The target was polyhydroxyalkanoic acid synthase from Myxococcia: MRHSIAHDLTPDMAQKTARAACDHYTTRFAKYEARIVWRDVSNADISFSAKGLRITGKVAVLAQNLVVDIDIPFLLRPFQGRAVDIVQRELNKWIAKAKSGEIV

The starting binder was a nanobody: QVQLVESGGGLVQPGGSLRLSCVASGFTISGYYMNWFRQAPGKEREFVAGVRVSTGSTYYADSVKGRFTVSRDDAKNTVYLQMNSLKPEDTGVYYCKRVGVYTGASLWGQGTQVTVSS

Predicted complex (target, then binder):
Amino acid sequence: MRHSIAHDLTPDMAQKTARAACDHYTTRFAKYEARIVWRDVSNADISFSAKGLRITGKVAVLAQNLVVDIDIPFLLRPFQGRAVDIVQRELNKWIAKAKSGEIV
Amino acid sequence: QVQLVESGGGLVQPGGSLRLSCVASGFTISGYYMNWFRQAPGKEREFVAGVRVSTGSTYYADSVKGRFTVSRDDAKNTVYLQMNSLKPEDTGVYYCKRVGVYTGASLWGQGTQVTVSS
């Protein structure tokens, strides 16, 4: 599942926003062994456990988009629609926080 | 001296309208997100509406969409909040907030009181 959300943030703010969001969810979902590994300022590998399966994905901070790409196992495919809705809502929420100054 | 000064608040009946102004001094608003927040008694400040001044792109909280409009006058270094169809729930102190588009650094104004009451 690949989902992309447009943003009108500067590169520095988009990177800061993505960092804050990832830190928040890693802390909130530590029970699911959520992990984030940043490969550079714009790209991270993410992973977590759900329903006995290890889910992996990537986060990319692009000039005009935030991209989340998650490898959905076949057994979890029925939940993909809900996962897309949640990711879209959460990404839009973090972009809004950046514009209103609520991420620092 | 860098500051934001809000004005235009007052007492208005439900269904009425008000226009708030936020005048910036000591900097040019063009490099910023300019936001409106409000705070009802006993509650936290909540986001209302904003604009990225350089592009004119506006954004709104769901509770005010369709009723409130953000605009700006670059020549007067001023941002406006046009509030229509006012409800008692819109009562609170309205604050202007500057957010740096590159830094995220914030500056608050002093606030202007809006009261919507029968």

The site comprised two target segments, Asp8 to Lys16 and Ala98 to Glu102, each part helix and part loop. Numbering is sequential along each chain, not by an antibody scheme, and residues belong to the nanobody unless assigned to the target. All structures and binding effects were computed rather than measured. Each round mutated the best design so far, termed the template.

In round 1, Y33F+V99A was strongly disfavored by the calculation. Tyr33 in CDR1 had rested against target Lys99, and Val99 in CDR3 against target Ser100 and Gly101, but the mutant could not be placed reliably. Losing the hydroxyl, the valine's bulk or both may have loosened the fit.

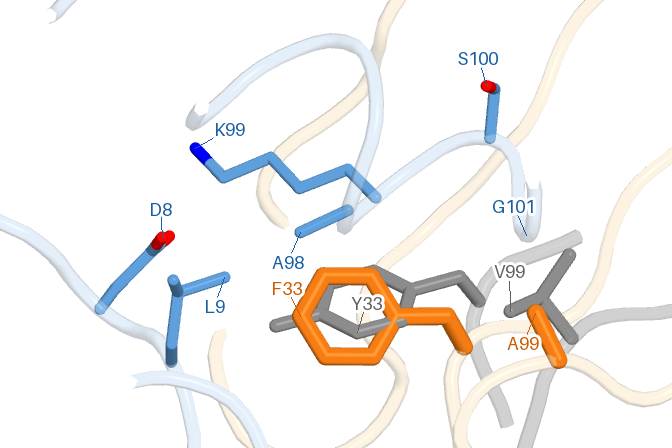
Y33F+V99A near target Lys99, Ser100 and Gly101, with old side chains gray, new ones orange and target residues blue. These views use one predicted model apiece and draw its polar contacts as dashes; a bond that most other predictions lack is treated as absent in the text.

Round 2 tested K97S+Y102M, and predicted binding was much weaker. In CDR3, Lys97 had hydrogen-bonded to the backbone of target Ser100 and Gly101, while Tyr102 lay against target Thr10. No dependable complex emerged, possibly because serine is too short to reach that backbone.

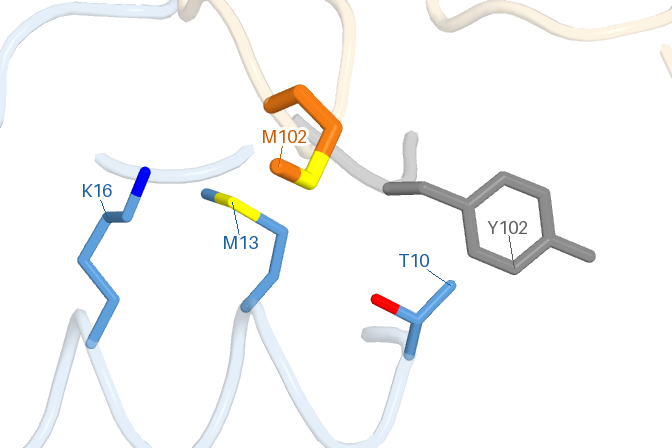
Y102M laid onto the template's pose, with target Thr10, Met13 and Lys16.

Y102L+G104P, in round 3, had a large negative predicted effect. It removed the ring beside target Thr10 and replaced a glycine that grazed target Met13. Proline may have distorted CDR3, although the mutant's position was too uncertain to tell.

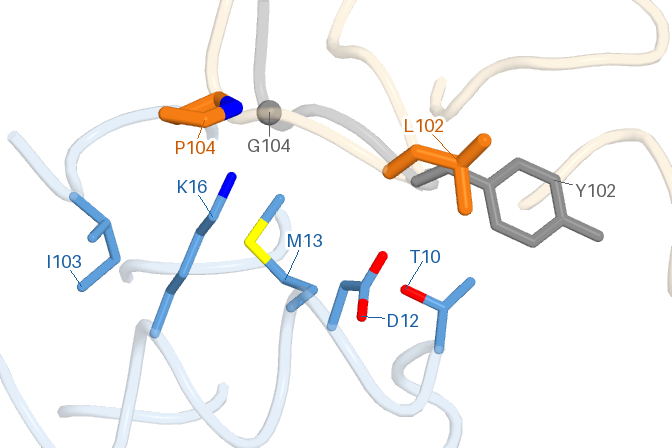
Y102L+G104P with target Thr10, Asp12, Met13 and Lys16.

Round 4 added G100D+S106T to the still unchanged starting design, and predicted binding was stronger. Gly100 had lacked a steady partner, whereas Asp100 brushed target Met13; position 106 stayed in marginal contact with target Gly101. These contacts did not explain the gain. Both CDR3 mutations entered the template.

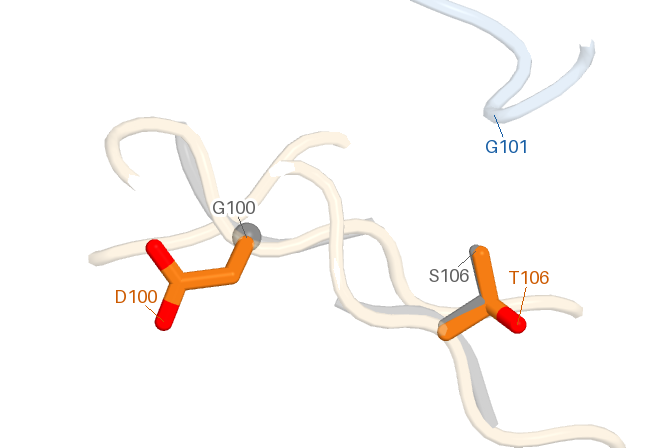
G100D+S106T with target Gly101.

In round 5, Y102R+A105S was favored by the calculation. Where Tyr102 had leaned on target Thr10, Arg102 formed a salt bridge with target Asp12. Position 105 made no lasting contact before or after, so charge pairing was the likelier cause, though it was not tested alone. Both mutations were carried forward.

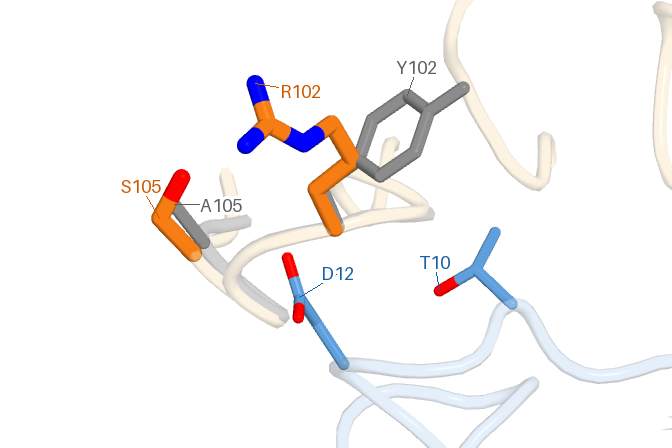
Y102R+A105S with target Thr10 and Asp12.

R52H+Y59D followed in round 6, with much weaker predicted binding. In CDR2, Arg52 had donated a hydrogen bond to the backbone of target Asp8, and Tyr59 had lain against target Lys99. The mutant had no well-defined placement. Despite its complementary charge, aspartate may be a poor substitute for a ring against lysine's hydrocarbon stem.

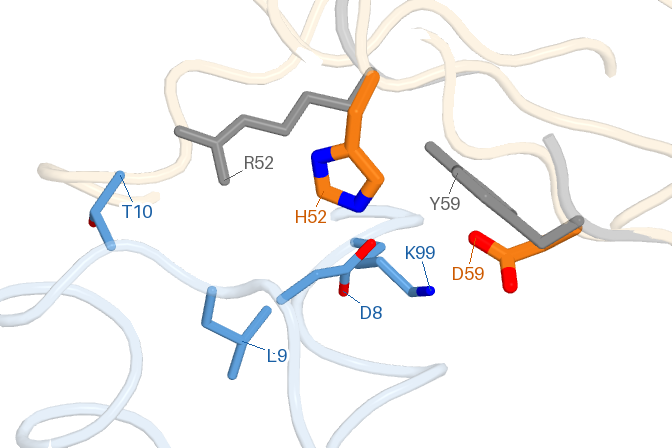
R52H+Y59D overlaid on the template's pose, with target Asp8 and Lys99.

For Y33G+R52G, in round 7, the predicted effect was strongly negative. The side chains that met target Lys99 and Asp8 were both removed, and no credible interface was found. Two glycines probably left gaps and made the loops more flexible.

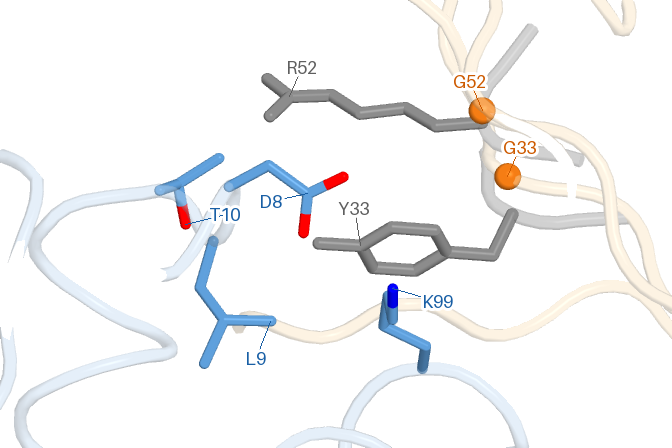
Y33G+R52G in the template's pose, with target Asp8 and Lys99.

Round 8 introduced R52Y+G104K, which the calculation heavily disfavored. A rigid ring replaced the arginine bonded to target Asp8, and a long cation replaced the glycine near target Met13. Either could have crowded the interface, but the binding geometry was unresolved.

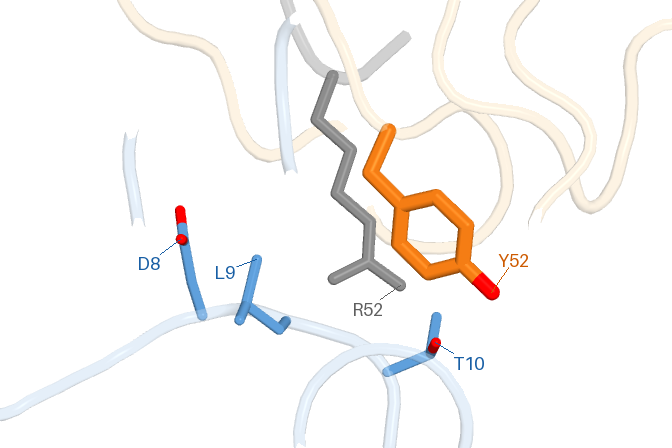
R52Y with target Asp8, Leu9 and Thr10.

With N35Q+K97A in round 9, predicted binding was far weaker. Asn35 in CDR1 and Lys97 had together hydrogen-bonded to the target backbone from Lys99 to Gly101, where a helix ends. The mutant lacked a reliable orientation, plausibly because glutamine displaced the amide and alanine offered no side-chain donor.

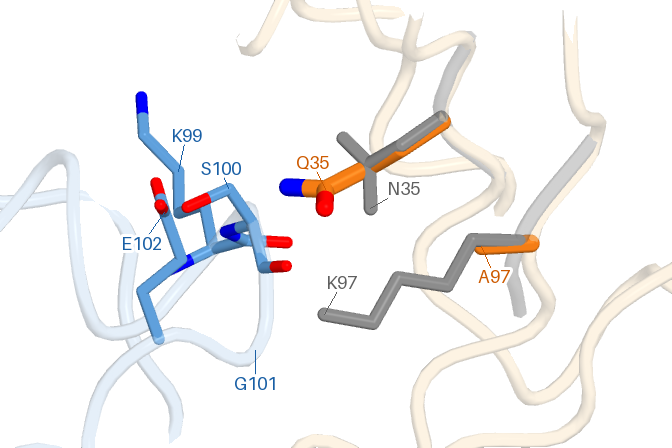
N35Q+K97A laid onto the template's pose, with target Lys99 to Glu102.

Round 10, S57H+Y59D, gave a large negative predicted effect. Ser57 in CDR2 had only skimmed target Asp8, whereas Tyr59 had pressed on target Lys99. No trustworthy complex was obtained. This second loss with Y59D cast suspicion on the aspartate without isolating it.

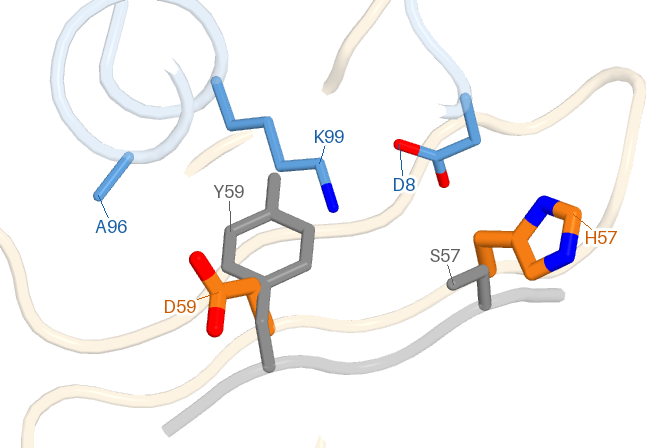
S57H+Y59D with target Asp8, Ala96 and Lys99.

In round 11, N35Y+Y59N was strongly disfavored. Both original residues had engaged target Lys99, one by a bond to its backbone and one by packing. The modelled arrangement became uncertain, suggesting that amide and ring could not trade places.

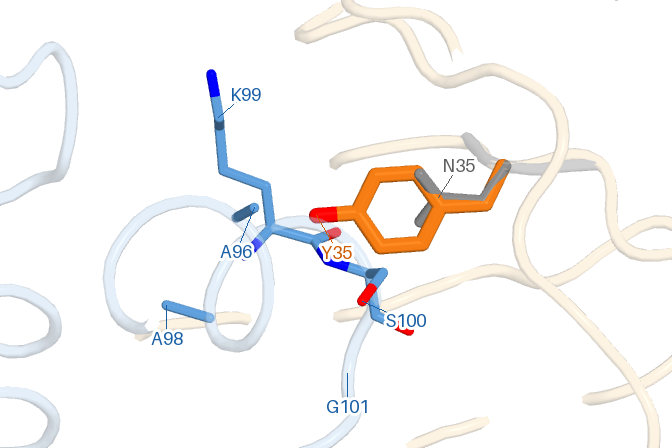
N35Y overlaid on the template's pose, with target Ala98 to Gly101.

N35D+T103E made predicted binding much weaker in round 12. Unlike asparagine, aspartate cannot donate a side-chain hydrogen bond to the backbone of target Lys99. Thr103 in CDR3 had bonded to target Lys16 through its own backbone, which glutamate could in principle preserve, but no reliable model showed whether it did.

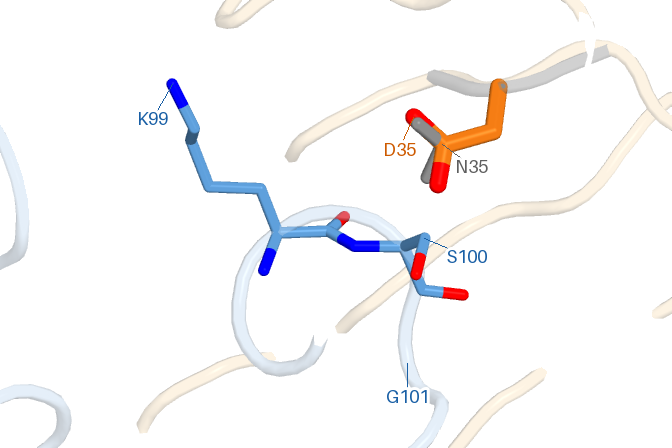
N35D in the template's pose, with target Lys99, Ser100 and Gly101.

Round 13 tried Y59W+K97W, and the predicted effect was sharply negative. Tryptophan replaced both the tyrosine on target Lys99 and the amine-tipped chain reaching target Ser100 and Gly101. The nanobody found no clear placement, perhaps because the indoles were too bulky.

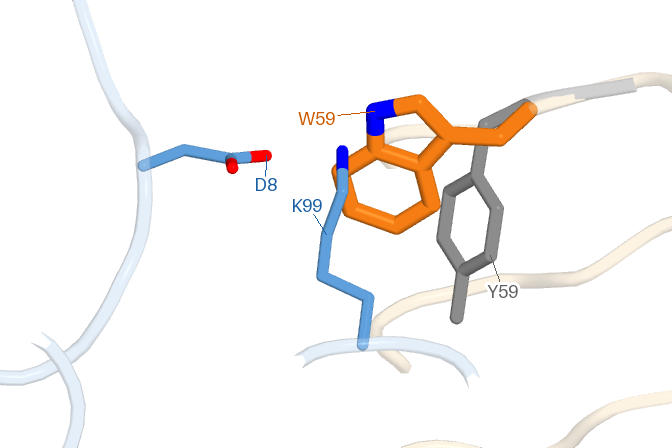
Y59W laid onto the template's pose, with target Asp8 and Lys99.

Y59A+V99P, in round 14, was heavily disfavored by the calculation. The original side chains had covered target Lys99 to Gly101. Alanine offers little packing surface and proline restricts the backbone, and either might account for the poorly defined complex.

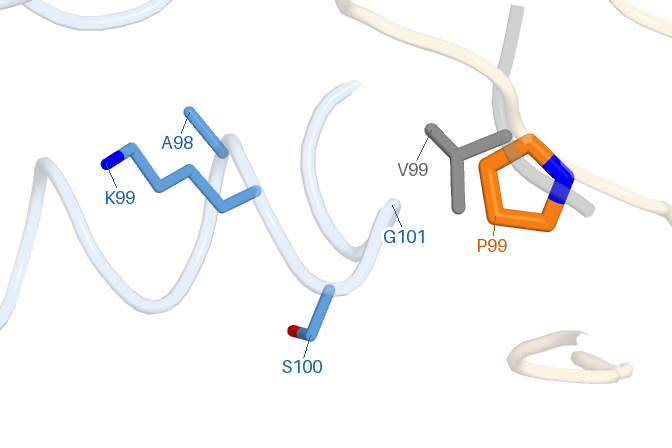
V99P with target Ala98 to Gly101.

After K97Y+V99N in round 15, predicted binding was far weaker. Both positions had faced target Ser100 and Gly101, and the mutant could not be positioned with confidence. That patch may prefer an amine beside a nonpolar group to a phenol beside an amide.

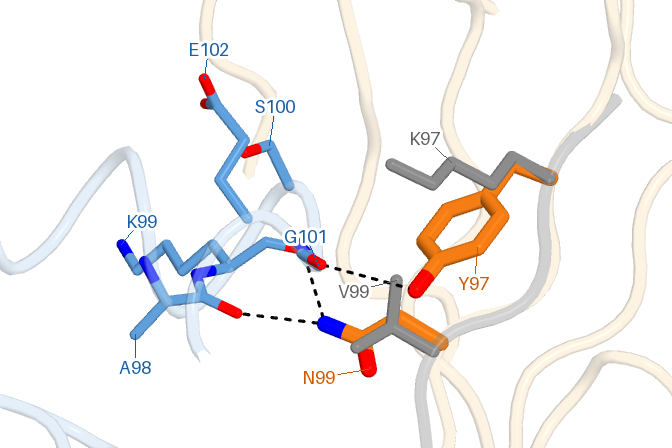
K97Y+V99N with target Ala98 to Glu102.

In round 16, R52I+R102H had a positive predicted effect relative to the template from round 5. Ile52 gave up the hydrogen bond to target Asp8 and instead nestled against target Asp8 and Lys99. His102 exchanged the salt bridge for a hydrogen bond to target Asp12 and restored ring packing on target Thr10.

Elsewhere, Tyr33 gained contact with target Met13 and Asn35 with target Ser100, while the Thr103 backbone lost its bond to target Lys16. Closer packing may have outweighed the lost polar interactions, though neither mutation could be credited alone. Both joined the template.

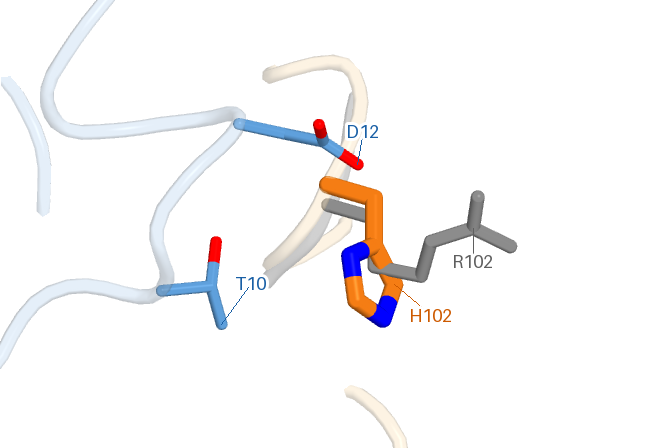
R102H with target Thr10 and Asp12.

Round 17 examined Y33R+G104R, and predicted binding was much weaker. Tyr33 had touched target Met13 and Lys99, with Gly104 at the fringe of the same methionine. No convincing interface remained. The arginines may have been crowded there, or repelled by target Lys16 and Lys99.

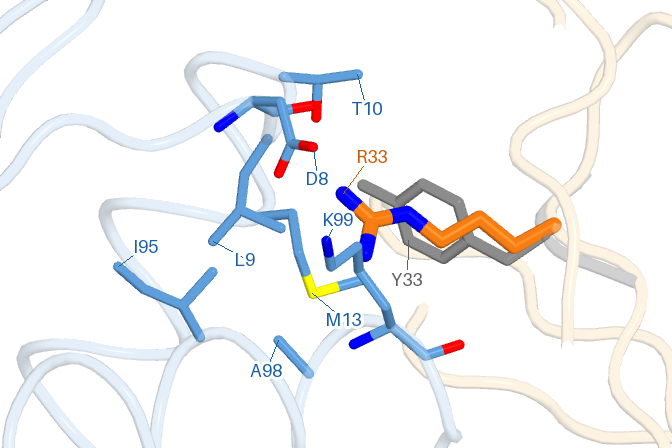
Y33R overlaid on the template's pose, with target Met13, Ala98 and Lys99.

The best design was that of round 16, carrying R52I+G100D+Y102H+A105S+S106T, with predicted binding far stronger than at the start: QVQLVESGGGLVQPGGSLRLSCVASGFTISGYYMNWFRQAPGKEREFVAGVIVSTGSTYYADSVKGRFTVSRDDAKNTVYLQMNSLKPEDTGVYYCKRVDVHTGSTLWGQGTQVTVSS

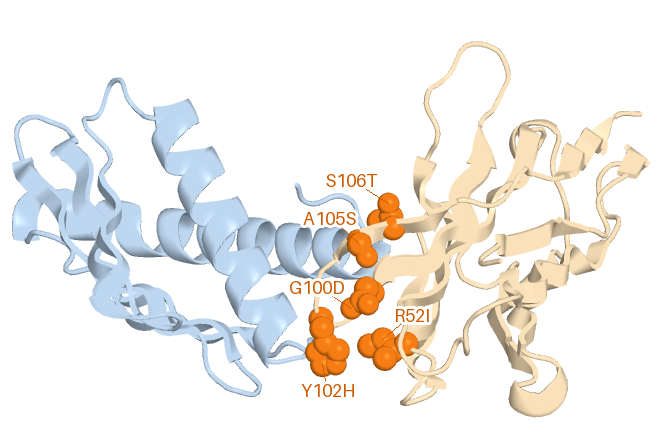
The final complex, with the target pale blue, the nanobody pale orange and side chains differing from the start as orange spheres.

Overall, the predictions favored a binder that enclosed target Lys99 to Gly101. In the confidently modelled final interface, aromatic Tyr33 and Tyr59 and branched, nonpolar Ile52 surrounded target Lys99. The Asn35 amide and Lys97 amine bonded to the target backbone, and compact Val99 met target Gly101. Framework Phe37 and Phe47, which were never mutated, covered target Ser100. On the other segment, Val101 held target Thr10 by packing and a backbone hydrogen bond, and the favored designs gave position 102 a polar side chain able to reach target Asp12.

The calculation disfavored every pair that altered Tyr33, Asn35, Tyr59, Lys97, Val99 or Gly104, although pairing left individual contributions uncertain. The predictions thus favored keeping those rings, donors and small residues, avoiding added bulk, new charge or proline in their place, and refining the interface at positions 52 and 102 and at the lightly engaged positions of CDR3.